The binder covers one face of a DUF5659 domain-containing protein from Hymenobacter. Its strands offer a mix of hydrophobic and polar side chains, and the loops at their edges add prolines and charges of both signs.

Target: MSAFYQPTAELLLALGFTRFASPPRQARFSRPSACGLETIVLYDDGELTLLENVDSQLLYSFQGRLASEAEFRVLLRQVNWAAEG

The binder is an antibody Fv, with a heavy chain (HC) and a light chain (LC) each numbered sequentially.

Starting design: VH: DVQLQESGPSLVKPSQTLSLTCSVTGDSISGKFWSWIRKFPGNRLEYMGYVYDEETTFYNPSLKSRISITRDTSKNQYYLDLNSVTTEDTATYYCANSSLEYWGQGTLVTVSA VL: DIVLTQSPATLSVTPGNSVSLSCRASQSVDFFLHWYQQKSHESPRLLIKYIAIRQSGIPSRFSGSGSGTDFTLSINSVETEDFGMYFCQQGLNDHLTFGGGTKLEIK

In silico complex, binder last:
Amino acid sequence: MSAFYQPTAELLLALGFTRFASPPRQARFSRPSACGLETIVLYDDGELTLLENVDSQLLYSFQGRLASEAEFRVLLRQVNWAAEG
Amino acid sequence: DVQLQESGPSLVKPSQTLSLTCSVTGDSISGKFWSWIRKFPGNRLEYMGYVYDEETTFYNPSLKSRISITRDTSKNQYYLDLNSVTTEDTATYYCANSSLEYWGQGTLVTVSA
Amino acid sequence: DIVLTQSPATLSVTPGNSVSLSCRASQSVDFFLHWYQQKSHESPRLLIKYIAIRQSGIPSRFSGSGSGTDFTLSINSVETEDFGMYFCQQGLNDHLTFGGGTKLEIK
Repeated sequence: MSAFYQPTAELLLALGFTRFASPPRQARFSRPSACGLETIVLYDDGELTLLENVDSQLLYSFQGRLASEAEFRVLLRQVNWAAEG
Repeated sequence: DVQLQESGPSLVKPSQTLSLTCSVTGDSISGKFWSWIRKFPGNRLEYMGYVYDEETTFYNPSLKSRISITRDTSKNQYYLDLNSVTTEDTATYYCANSSLEYWGQGTLVTVSA
Repeated sequence: DIVLTQSPATLSVTPGNSVSLSCRASQSVDFFLHWYQQKSHESPRLLIKYIAIRQSGIPSRFSGSGSGTDFTLSINSVETEDFGMYFCQQGLNDHLTFGGGTKLEIK
């Protein structure tokens, strides 16, 4: 049982992410952004990694655990703002 | 934080089965993936595999006919069994979580006649 | 197997100087490339995930770069506590592999 929030695959697909190949201990999702590629990696211990890369340059990253969907949506707004600006 | 500790014999004879236990504290092992890694003399690291449950495991193909990784959720432990060992299996064995962020201290197992 | 080749095997450096450690993959590992430090009598310590993300508690003198098949760990102004083994590790699929390591030692 995890004490931390992770988004479901259903939610990520609804947000425009596409699942791609991963080992079973992870779930990996990506979507295009205005300037690059957003990637989310979900781990079985509740950790979430979010990356924004442009031509192999890391533009934004988050690594940690979230308490709620509200926190996740805040995170996505921060990344979307960076991608749109 | 998760803590892992290996235990088991430090000396095993060739052709026997090497059996190790990883005791996990600070988290439940249920619903998560747990790994074994070994380091040979000369500093070469080898990922051995993981267990999630009785139906979901991964074993390094080089070890597949000899390796079994199992768990006991009631004891919060998981196990490595490596059959038919030779001196080439002498190594320090580590247990670790799925992301390889938390490692045990390692246990040296020597295979010697 | 995805083979990770690290070079040099041994790197002798005077503290205060900067160094770069190379890791080359036999095929693309995308951004699933991580770096570990292992000092004598210790377990491996995760330094950097996903090419460039320093883990909590890792000094800013450590940085990672690269893409696809060619990766570099850089240490600015090496300190005496930095000596030891450094390994790259790819996590593209379930068959995780490690590089052969670079030993960082005092010159």

Every structure and effect on binding here is a computed prediction, and none is measured. Each step mutates the template, the best design so far, and is compared with it.

## Step 1: HC 33 and 98

HC F33S/S98T is predicted to reduce binding. In the template, HC Phe33 of CDR-H1 lies against target Pro24, Arg25 and Asp44, while HC Ser98 of CDR-H3 hydrogen-bonds to Arg25 through its backbone and also to Asp44. The variant cannot be placed reliably. Losing the ring or adding a methyl group could each be responsible.

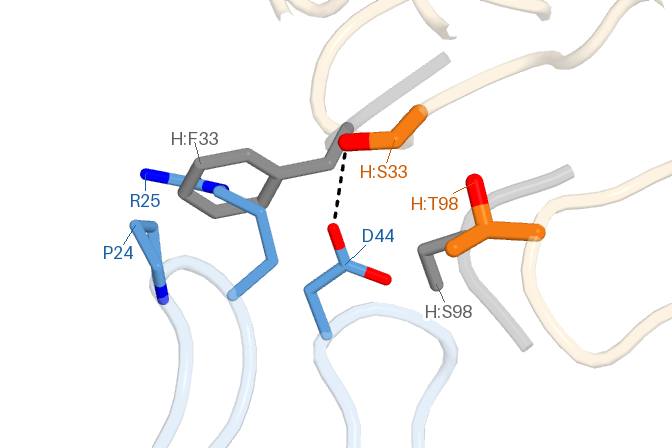
HC F33S/S98T beside target Pro24, Arg25 and Asp44, with old side chains gray, new ones orange and target residues blue. Each close-up shows one of several predicted models, with close polar atoms joined by dashes; the discussion ignores those that don't recur across predictions.

## Step 2: LC 50

For LC Y50W, the predicted call is much worse. LC Tyr50 of CDR-L2 rests on target Val41, Tyr43, Thr49 and Leu51 and hydrogen-bonds to Tyr43. With tryptophan, the binding geometry becomes uncertain, suggesting that these strands suit tyrosine's size and hydroxyl better.

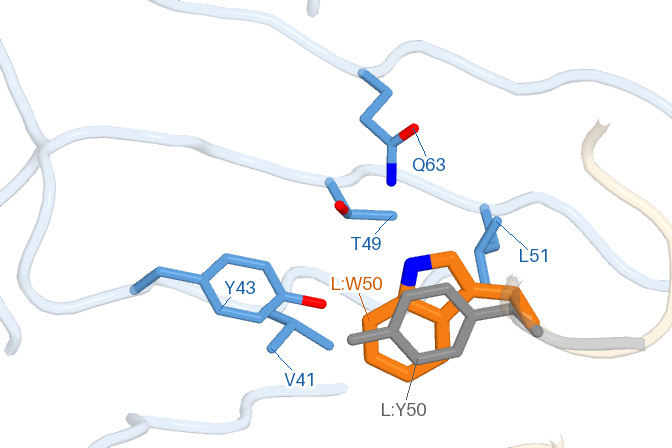
LC Y50W, overlaid on the template's pose, near target Val41, Tyr43, Thr49 and Leu51.

## Step 3: HC 98

In mutant HC S98D, predicted binding is diminished, and no dependable pose emerges. Aspartate might seem a good partner for target Arg25, but the serine it replaces also hydrogen-bonds to target Asp44. A larger, negative side chain there plausibly brings crowding and repulsion.

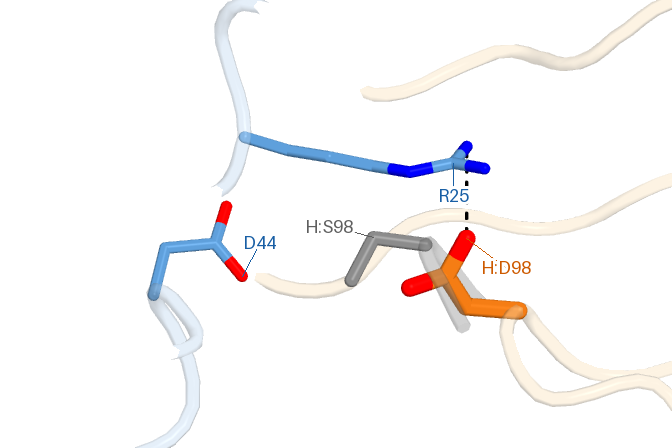
HC S98D beside target Arg25 and Asp44.

## Step 4: HC 98 and 99

What HC S98H/S99T does to modelled binding is reduce it sharply. The template's serines reach target Arg25 and Asp44 (from HC Ser98) and Tyr43 (from HC Ser99). The variant's placement is unresolved. Both replacements add bulk, so CDR-H3 may have little room here.

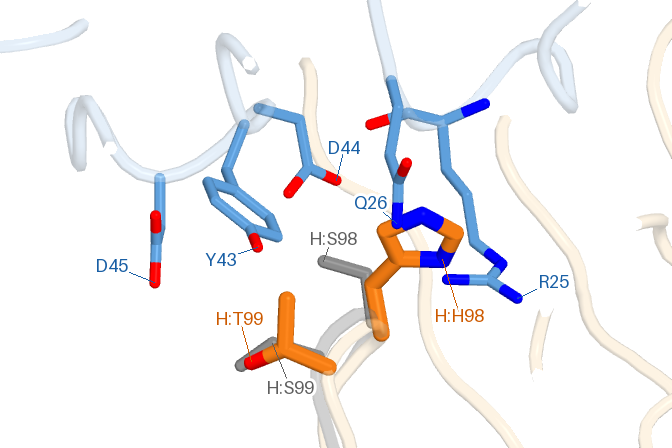
HC S98H/S99T, overlaid on the template's pose, near target Arg25, Tyr43 and Asp44.

## Step 5: LC 96

LC L96P draws a prediction of worse binding. LC Leu96 of CDR-L3 leans against target Arg25, and the proline variant has no trustworthy pose. Proline shortens the side chain's reach and restricts the backbone, either of which could disturb the fit.

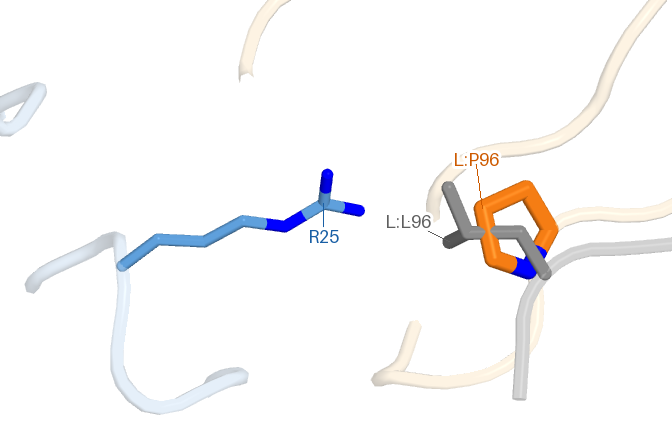
LC L96P beside target Arg25.

## Step 6: HC 50 and LC 94

With HC Y50W/LC D94E, predicted binding is enhanced. HC Tyr50 of CDR-H2 only grazes target Pro24 and Arg25, whereas tryptophan settles against both. In CDR-L3, LC Asp94 touches target Pro23, and the longer glutamate reaches Pro24 too. Fuller coverage of this loop may explain the gain, though neither mutation can be credited alone. Both enter the template.

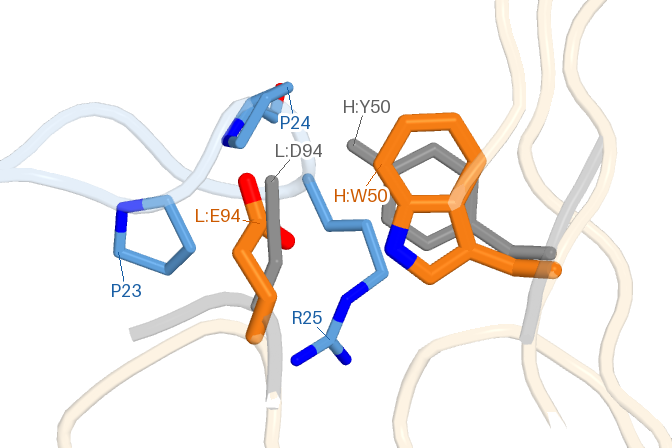
HC Y50W/LC D94E around target Pro23, Pro24 and Arg25.

## Step 7: LC 96

LC L96W is expected to reduce binding greatly. Leucine's contact with target Arg25 gives way to a complex that cannot be modelled with confidence. Aromatic rings often stack on arginine, but since proline also fares badly, this site seems to require something near leucine's shape.

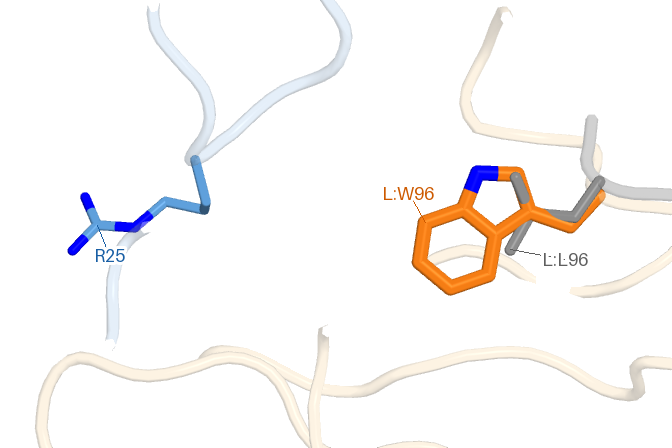
LC L96W beside target Arg25.

## Step 8: LC 32 and 50

The computed call on LC F32Y/Y50V is worse. LC Phe32 of CDR-L1 contacts target Phe20 and Arg28, and LC Tyr50 covers the patch around target Val41. The variant's pose is doubtful. Valine probably cannot fill tyrosine's place, although the new hydroxyl at LC 32 may also matter.

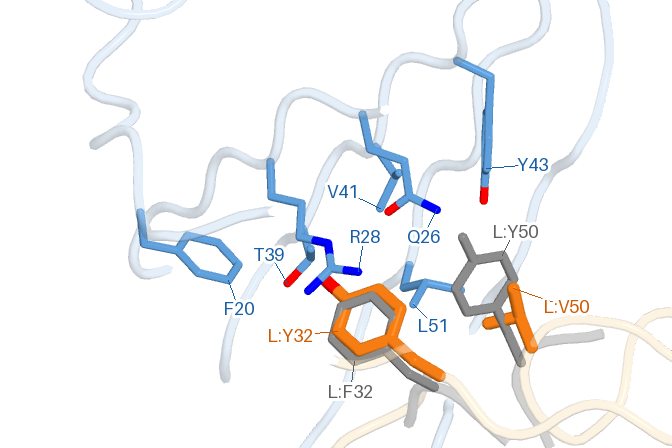
LC F32Y/Y50V near target Phe20, Arg28, Val41, Tyr43 and Leu51.

## Step 9: LC 31 and 96

Mutant LC F31L/L96F shows greatly diminished binding in the prediction. LC Phe31 of CDR-L1 lies on target Thr39 and Leu51, and LC Leu96 on Arg25; the new contacts cannot be determined. A ring at LC 96 echoes step 7, but losing the ring at LC 31 could contribute.

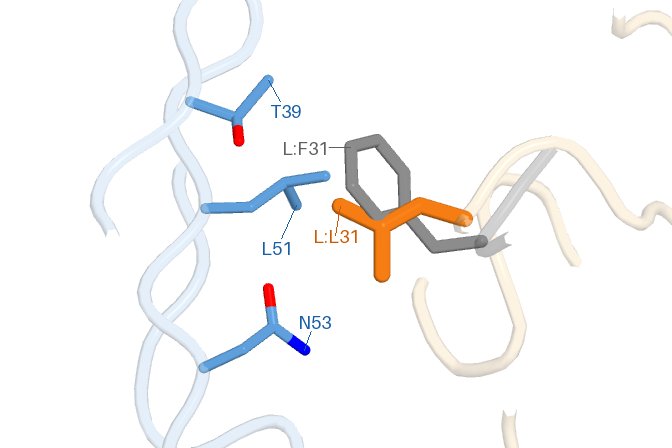
LC F31L near target Thr39, Leu51 and Asn53.

## Step 10: HC 32

What HC K32R does to predicted binding is improve it. In CDR-H1, the template's lysine touches target Asp44, while arginine touches Asp45 instead. Its broad positive group may suit this acidic loop, though no salt bridge appears. Meanwhile HC Ser98 loses its Asp44 hydrogen bond and its close fit against Arg25, so the contacts do not fully explain the gain. HC Arg32 joins the template.

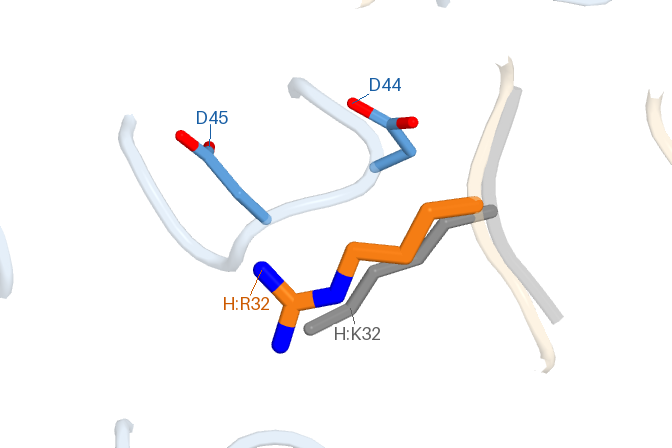
HC K32R beside target Asp44 and Asp45.

## Step 11: LC 50 and 92

For LC Y50R/L92I, the predicted call is far worse, with no settled binding geometry. Arginine replaces the tyrosine ring with a flexible, charged chain over a partly hydrophobic patch, presumably a poor match. LC Leu92 of CDR-L3 hydrogen-bonds to target Arg28 through its backbone, which a beta-branched isoleucine might also shift.

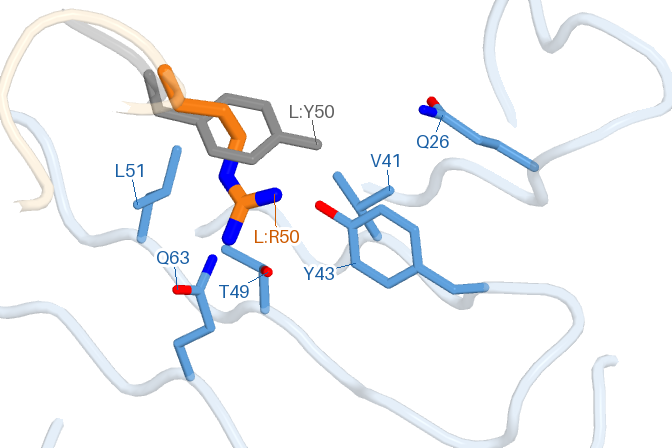
LC Y50R, overlaid on the template's pose, near target Val41, Tyr43, Thr49 and Leu51.

## Step 12: HC 98 and LC 53

In mutant HC S98Y/LC I53H, modelled binding is strongly diminished. The template's HC Ser98 retains its backbone hydrogen bond to target Arg25, and LC Ile53 of CDR-L2 contacts target Leu51 and Ser61. The variant cannot be positioned reliably. Crowding at HC 98 would fit earlier steps, but a more polar residue at LC 53 may cost something too.

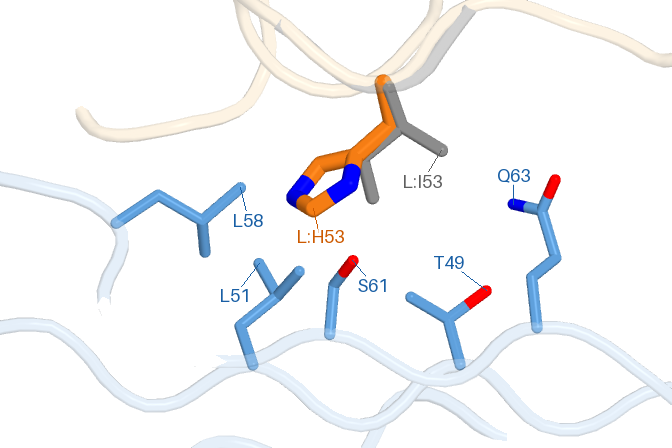
LC I53H, overlaid on the template's pose, near target Leu51, Ser61 and Gln63.

## Step 13: HC 50 and LC 52

HC W50Y/LC A52W is predicted to improve binding greatly. LC Ala52 of CDR-L2 scarcely reaches target Leu58, whereas tryptophan spreads across Leu51, Asn53, Ser56 and Leu58. HC 50 returns to tyrosine and only brushes target Pro24. Since that reversal gives up contact, the newly covered surface under LC Trp52 is the likelier source of the gain, though it is not tested alone.

The surroundings adjust as well. LC Tyr50 leaves target Tyr43 and hydrogen-bonds to Gln26. HC Ser98 regains its fit against Arg25 and its bond to Asp44, but loses its backbone bond to Arg25. Both mutations pass into the template.

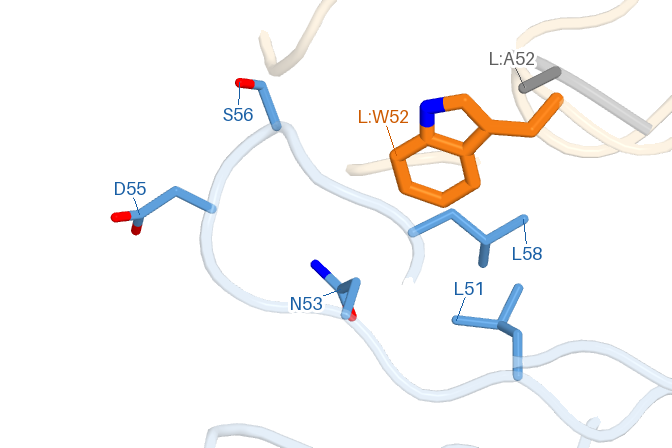
LC A52W near target Leu51, Asn53, Ser56 and Leu58.

## Step 14: HC 98 and LC 52

HC S98I/LC W52A receives a much worse predicted call, and its pose is uncertain. Isoleucine lacks the hydroxyl with which HC Ser98 can bond to target Asp44, and alanine cannot span the surface from target Leu51 to Leu58 as tryptophan does. Either loss could explain the result.

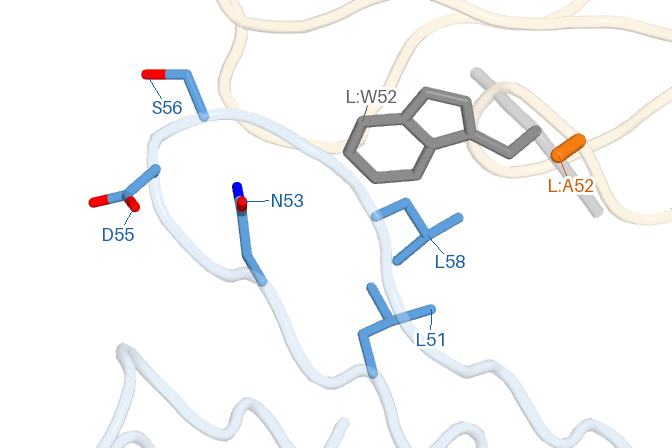
LC W52A near target Leu51, Asn53, Ser56 and Leu58.

## Step 15: LC 31 and 53

With LC F31I/I53Q, expected binding is greatly diminished. In the current template, LC Phe31 covers target Thr39, Val41 and Leu51, and LC Ile53 meets Ser61 and Gln63. No reliable pose shows what replaces these contacts. Both mutations give up nonpolar surface, a possible shared cause.

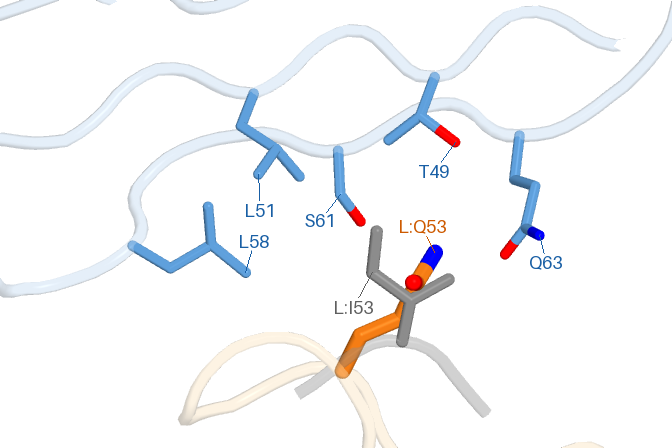
LC I53Q near target Leu51, Ser61 and Gln63.

## What the target wants

The best design comes from step 13. It carries HC K32R and LC A52W/D94E, with HC 50 back at tyrosine. It is predicted to bind far better than the start, and its interface is modelled with confidence.

Final design: VH: DVQLQESGPSLVKPSQTLSLTCSVTGDSISGRFWSWIRKFPGNRLEYMGYVYDEETTFYNPSLKSRISITRDTSKNQYYLDLNSVTTEDTATYYCANSSLEYWGQGTLVTVSA VL: DIVLTQSPATLSVTPGNSVSLSCRASQSVDFFLHWYQQKSHESPRLLIKYIWIRQSGIPSRFSGSGSGTDFTLSINSVETEDFGMYFCQQGLNEHLTFGGGTKLEIK

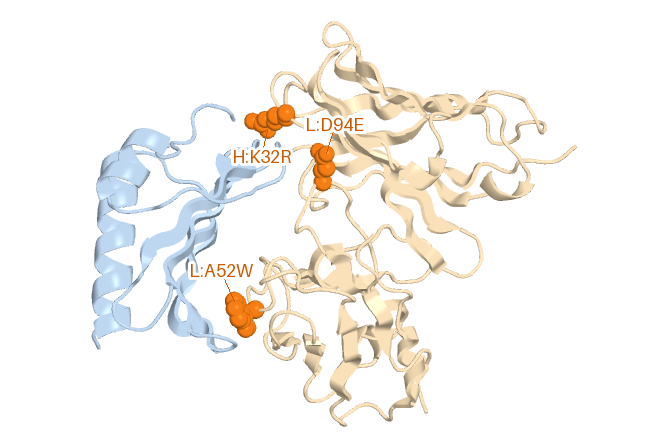
The final complex, with the target pale blue, the binder pale orange and side chains that differ from the start as orange spheres.

On the target's strands, the predictions favor aromatic cover: LC Phe31 over Thr39, Val41 and Leu51, LC Tyr50 over Val41 and Thr49, LC Trp52 over Leu51 and Leu58, and LC Phe32 against Arg28 and nearby Phe20. LC Ile53 supplies a nonpolar edge, while LC Lys49 forms a salt bridge with target Glu47 and LC Gln55 hydrogen-bonds to target Gln63.

At the loops, they favor arginine at HC 32 beside target Asp45, and the HC Phe33 ring and small, polar HC Ser98 against target Arg25 and Asp44. The backbone of LC Gly91, Leu92 and Asn93 holds target Arg25 and Arg28. LC Glu94 is retained, but it is never tested alone and shows no clear final contact.

The predictions argue against enlarging HC Ser98, replacing LC Tyr50, or putting proline or an aromatic ring at LC 96, even though LC Leu96 drops out of the final contacts. Most other preferences rest on paired mutations or modelled contacts alone and are less certain. Overall, the predictions favor preserving the closely fitted residues and adding bulk where a small side chain leaves target surface uncovered.